Client: The target is N-acetylglutamate synthase from Bacteroidota, possibly just one domain of it.

Target sequence: MKINYHKKKFKAVDNSATGEVDQNTLFHYSQEGDVLWAVYQGSKIRLGTITGVVKEDGTLEFSYQHVNEHGEIKSGKCVSQPEILEDGRIKLHEQWQWDNDGSRGESILEEVKLSDN

Starting minibinder: MSERLRRRRREVETAEQMLGIAYLSFKELGLVEEIYQLALEAKRKNDKKYAEEVIALADEKLGEELNIFKAAVREFGKKVGKLVEAEAEEGQ

The two are predicted to dock like this:
């Protein structure tokens, strides 16, 4: 079954030490058909962007780029695999790789339902 | 063209692409339409307290999403500014 990511928000709950995203980074996902795009911001990220595709099983394959706290543009690629939690929220298991040196890492994002603020 | 200038131009190109994605994300969110419908609902309920709560919620949501787009504009402008400075220093 296809998972629809449109208008969903995510936050990082874990990340490798070499990553720049942390628990204060909020991701805003958009989707049209099989095309995914997103913006993210918070903590060490002045601005981040994502473009990619949504596979039939809900897996995301995307490129990311962001301006870090030092003003440097960093970029990489990621595969993100969804898990549906018991409460219906989406958890994303991510394997990412920096473009510049090929170093890899992992992260976990979880869907945020901000309507309960 | 020097490697410094090539680097600055690549940075501007990347920041421009990031600005485009941020614009698309903001536009496709439909926030203006959502806030408009909330305002019409406040009128339909004809309840002052409800209307004040809806307006406050709309202001908060709009502020959050605008901050992201403003960041994209700011970062793009910074990269353009650095390119202009580098071009002036190298006589381009």

Consultant: All the structures and outcomes here are computed predictions, not experimental measurements.

Client: The first design combines L29->Q and E75->Q. The binder's L29, in a loop, touches target K7. Its E75, on helix 4, lies against target R46 and V67 and forms a salt bridge with R46. What happens?

Consultant: The pair is predicted to be neutral, so the starting design remains the incumbent, our running best. Q29 keeps touching K7 and hydrogen-bonds to target K7, Y29 and S30. Q75 retains the packing without the salt bridge, and binder S25 loses its hydrogen bond to target W37. Gains and losses may cancel.

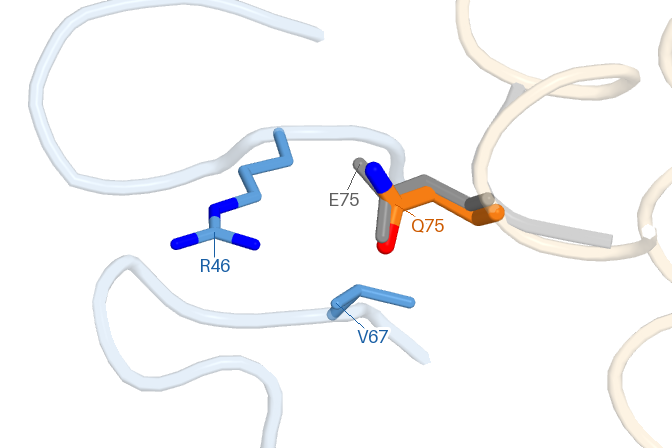
E75->Q beside target R46 and V67, with the old side chain gray, the new one orange and target residues blue. Dashes in these pictures mark polar contacts in a single prediction; the text follows the consensus of the predictions, so the two can differ.

Client: E11, on the binder's helix 1, rests against target I73. What about E11->V?

Consultant: That is also predicted to be neutral. Valine only grazes I73, and binder K79 loses its own contact there, which suggests those contacts contribute little.

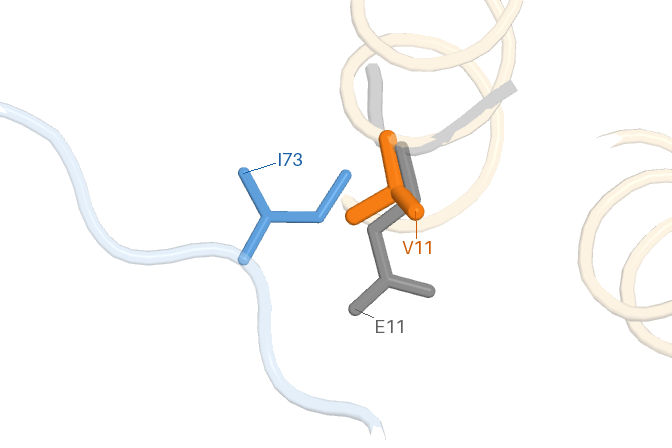
E11->V near target I73.

Client: And E28->D? This binder loop residue touches target W37.

Consultant: The computed effect is neutral. The shorter aspartate leaves W37 and sits near the like-charged target E32, while binder K61 approaches target K9. This loop contact appears dispensable.

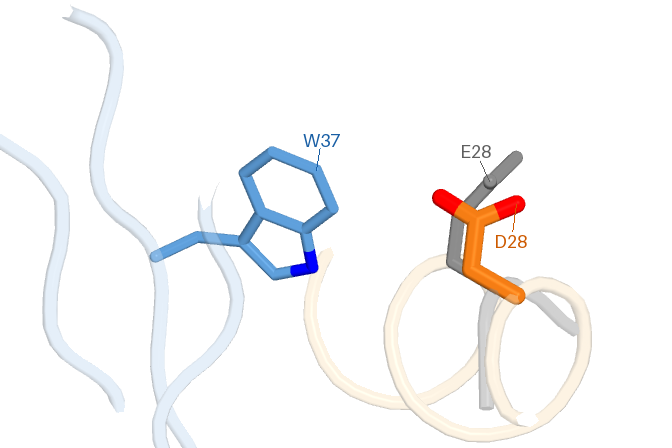
E28->D near target W37.

Client: What does E75->D do to the binder's contacts with target R46 and V67?

Consultant: It is predicted to be strongly deleterious, with no reliable bound arrangement. Aspartate keeps the charge but is a methylene shorter. Since the design with glutamine holds up, reach probably matters more here than negative charge.

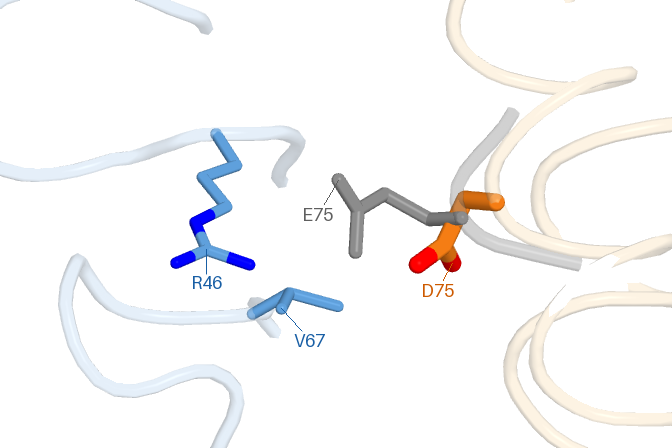
E75->D overlaid on the incumbent's pose, with target R46 and V67.

Client: Next is M18->I with E28->R. Binder M18, on helix 1, nestles against target L47, T49, Q65 and H66, and E28 touches target W37.

Consultant: Together they are computed to be highly unfavorable, and the binder cannot be placed with confidence. Branched isoleucine might fit poorly where flexible methionine sits, but this design cannot separate the two substitutions.

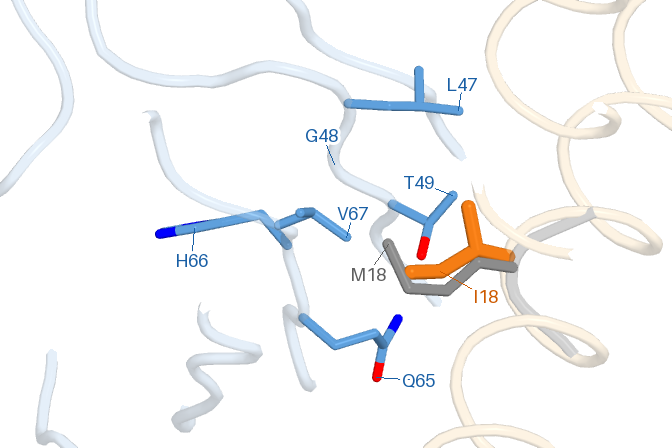
M18->I among target L47, T49, Q65 and H66.

Client: How about M18->N alone, against that same patch?

Consultant: The prediction is strongly deleterious, again without a dependable pose. Asparagine is short and polar, so it probably cannot cover the surface that methionine buries.

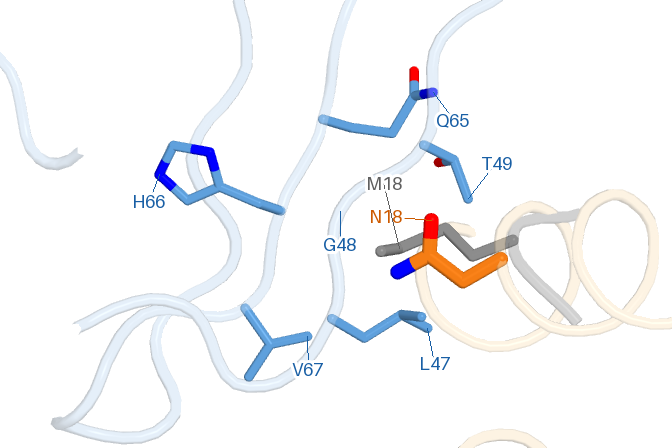
M18->N overlaid on the incumbent's pose, with target L47, T49, Q65 and H66.

Client: And M18->F, putting an aromatic ring there?

Consultant: This is computed to be very unfavorable, and no convincing complex emerges. Hydrophobicity alone seems insufficient, perhaps because a wide, rigid ring cannot follow methionine's path.

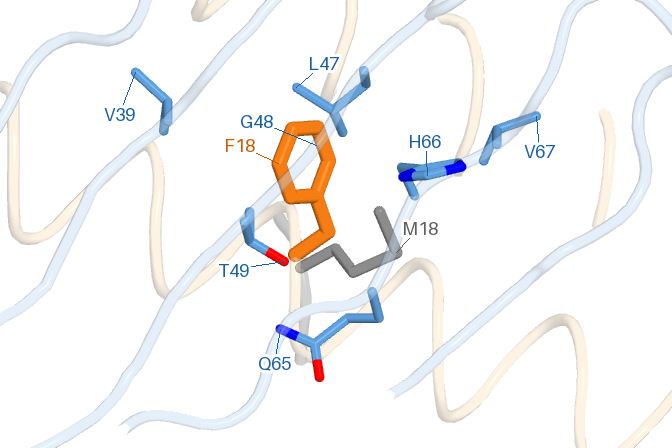
M18->F overlaid on the incumbent's pose, with target V39, L47, T49 and Q65.

Client: What about M18->R at that site?

Consultant: Arginine is predicted to be severely deleterious too, leaving the binding mode uncertain. It is long and flexible, but its bulky charged tip would be costly to bury. The site appears to need a slender, nonpolar side chain.

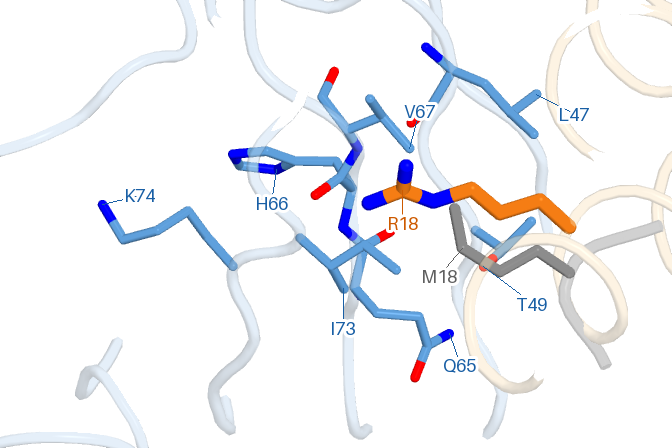
M18->R overlaid on the incumbent's pose, with target L47, T49, Q65 and H66.

Client: Binder A72, on helix 4, touches target L47. How does A72->V fare?

Consultant: It is computed to be highly unfavorable, with no trustworthy pose. The helix may lie too close to the target's strands to admit extra methyl groups, and valine also suits helices less well than alanine.

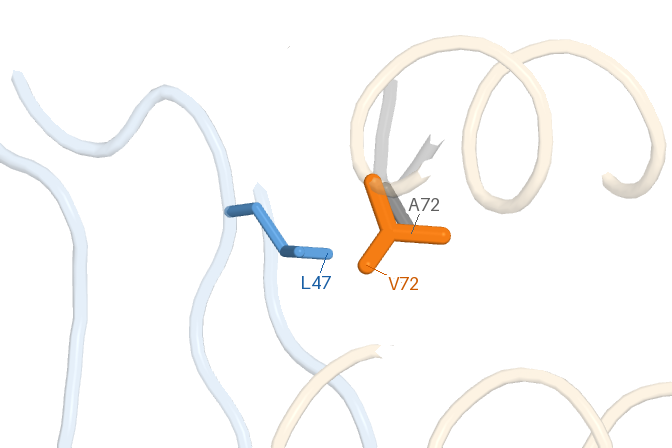
A72->V beside target L47.

Client: Now I21->L with E75->K. Binder I21, on helix 1, contacts target W37, T49 and T51, while E75 pairs with target R46.

Consultant: The combination is predicted to be strongly deleterious and yields no reliable complex. Lysine would put a positive charge beside R46, and leucine changes the branching at position 21. Either could be responsible.

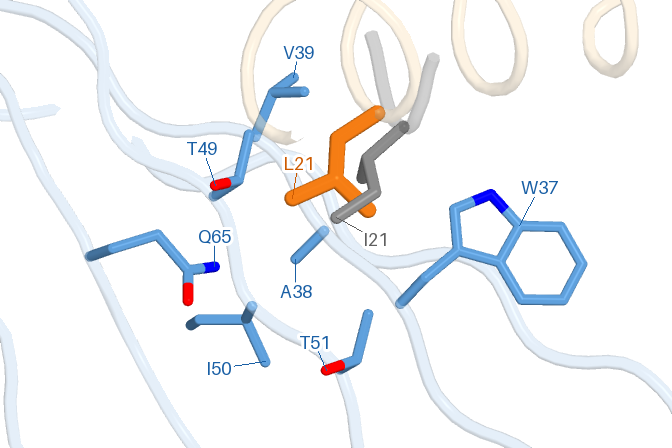
I21->L overlaid on the incumbent's pose, with target W37, T49 and T51.

Client: Binder L24, also on helix 1, leans on target W37. What does L24->W bring?

Consultant: The predicted effect is neutral. The new tryptophan only brushes W37, so its larger surface apparently goes unused.

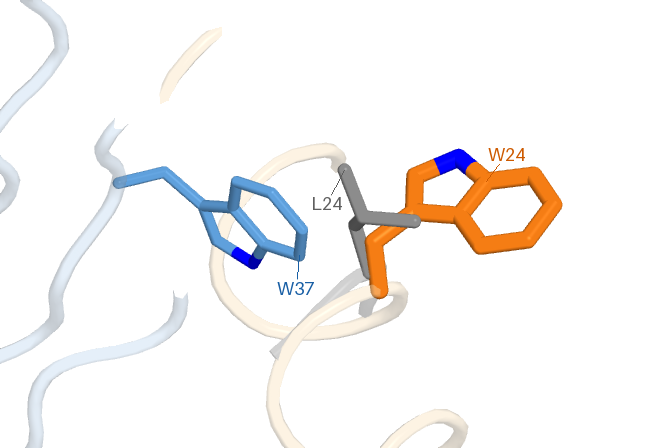
L24->W near target W37.

Client: And K79->T? This lysine on the binder's helix 4 hydrogen-bonds to the backbone of target G71 and touches target I73.

Consultant: That design is computed to be neutral. Threonine hardly reaches I73, but binder K82 takes over the bond to G71, and binder T14 gains contact with target Q65. These neighbors may compensate.

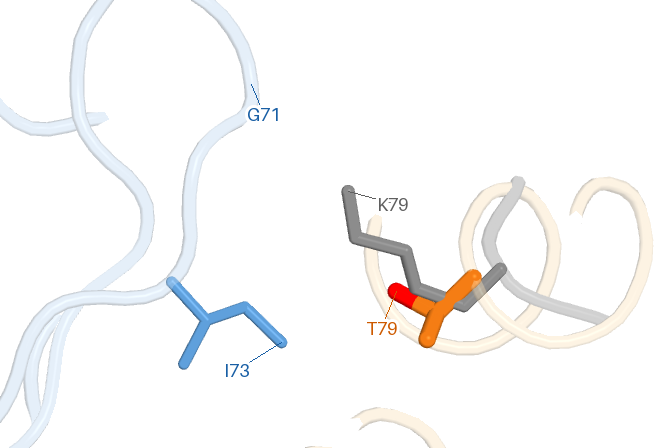
K79->T near target G71 and I73.

Client: What about L29->E, at the binder loop position touching target K7?

Consultant: It is predicted to be strongly beneficial, and this design becomes the incumbent. E29 itself makes no stable target contact. Binder M18 gains contact with target G48, and binder F26 with target V39, while binder E64 loses its salt bridge to target K9 and binder E65 its hydrogen bond to target H28. Releasing the loop, which glutamine did not do, may let helix 1 settle better, though the contacts do not establish the cause.

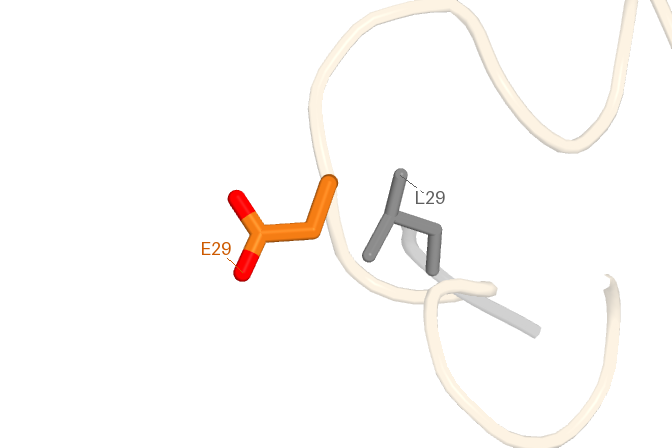
L29->E with the old binder overlaid on the new pose, and no target residue close enough to draw.

Client: On that incumbent, what does I21->T do? The isoleucine contacts target W37, T49 and T51.

Consultant: The substitution is computed to be very unfavorable, so it is not kept. Threonine still meets W37 and T49 but misses T51. Binder M18 loses contact with target G48 and V67, and binder S25 loses its bond to W37, although binder E28 and E64 regain their starting contacts. In this background, the smaller, more polar side chain may unsettle helix 1.

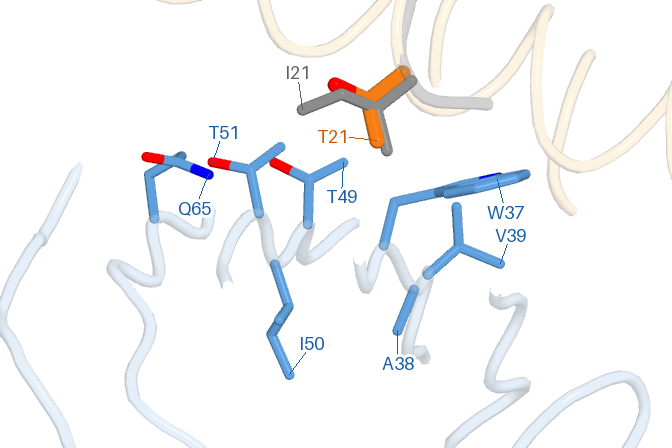
I21->T beside target W37, T49 and T51.

Client: Binder F26, on helix 1, now rests on target V39. How about F26->Y?

Consultant: Tyrosine is predicted to be beneficial, giving a new incumbent that also carries L29->E. The ring still lies against V39, and no new hydrogen bond to the target appears, so the contacts leave the gain unexplained.

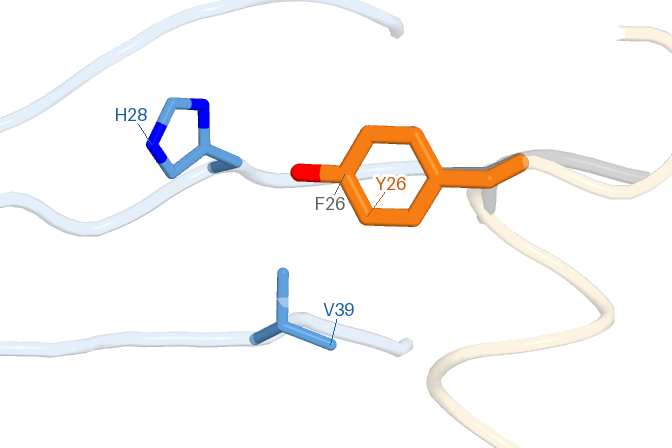
F26->Y near target H28 and V39.

Client: And L24->K, where the binder's leucine touches target W37?

Consultant: It is computed to be neutral, and leucine stays. Lysine keeps the W37 contact and adds a salt bridge to target E32. An exposed ion pair may gain little over contact with water.

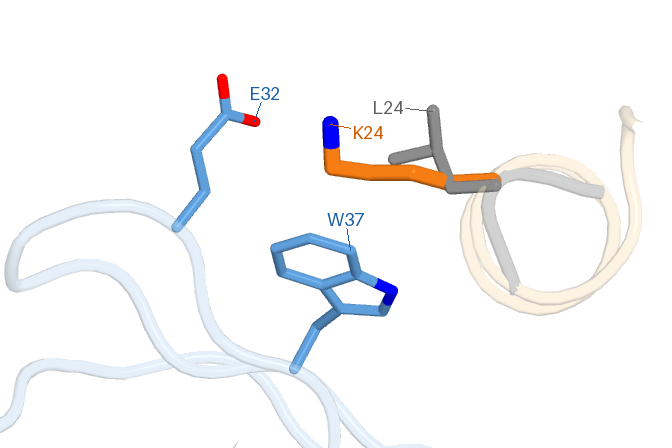
L24->K near target E32 and W37.

Client: What about E75->K by itself, replacing the binder glutamate that meets target R46 and V67?

Consultant: The prediction is strongly deleterious, with no credible pose. Repulsion from R46 is the likely reason. This substitution could therefore account for the earlier result with I21->L, leaving the leucine's own effect unknown.

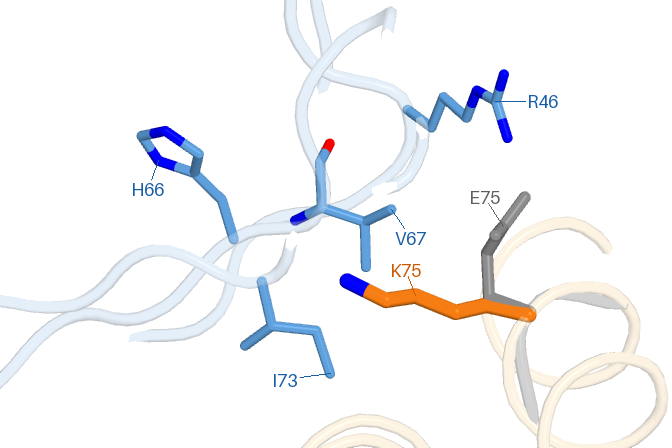
E75->K overlaid on the incumbent's pose, with target R46 and V67.

Client: Next is A15->L with I21->T. Binder A15, on helix 1, has no lasting target contact, and I21 meets target W37, T49 and T51.

Consultant: The pair is computed to be favorable and becomes the incumbent. L15 reaches target V67 and I73, while binder M18 gives up V67. T21 again touches W37 and T49 without T51. The added hydrophobic packing may offset a cost from threonine, but A15->L is never tested alone, and Y26 is now present too, so the credit cannot be assigned.

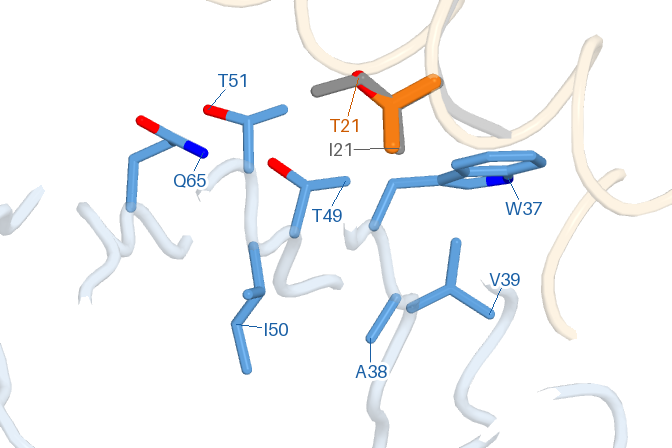
I21->T, made together with A15->L, beside target W37, T49 and T51.

Client: Which design is best overall?

Consultant: That last one, carrying A15->L, I21->T, F26->Y and L29->E. It is predicted to be far better than the start, with a confidently modelled interface.

Final sequence: MSERLRRRRREVETLEQMLGTAYLSYKEEGLVEEIYQLALEAKRKNDKKYAEEVIALADEKLGEELNIFKAAVREFGKKVGKLVEAEAEEGQ

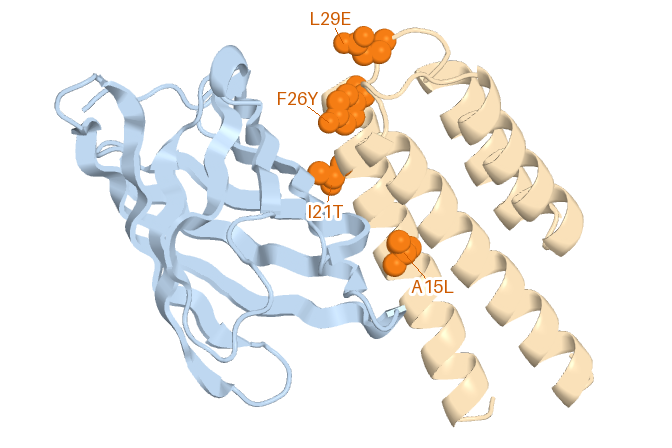
The final complex, with the target pale blue, the binder pale orange and the side chains that differ from the start as orange spheres.

Client: So what does this target want from a binder?

Consultant: The predictions favor helices 1 and 4 fitted closely against the target's strands. On the binder, keep slender methionine at 18 against target L47, G48, T49, Q65 and H66, and small alanine at 72 against L47. Position 75 suits glutamate beside target R46, with glutamine tolerated in the one pairing tried. The predictions also favor tyrosine at 26 over target V39 and glutamate at loop position 29. Leucine at 15, against target V67 and I73, is favored together with threonine at 21, against W37 and T49.

Binder positions 11, 24, 28 and 79 accept the single substitutions tried, and extra polar contacts do not reliably help. The predictions argue against polar, charged or aromatic replacements at 18, added bulk at 72, a shorter or positive side chain at 75, and threonine at 21 without the accompanying changes.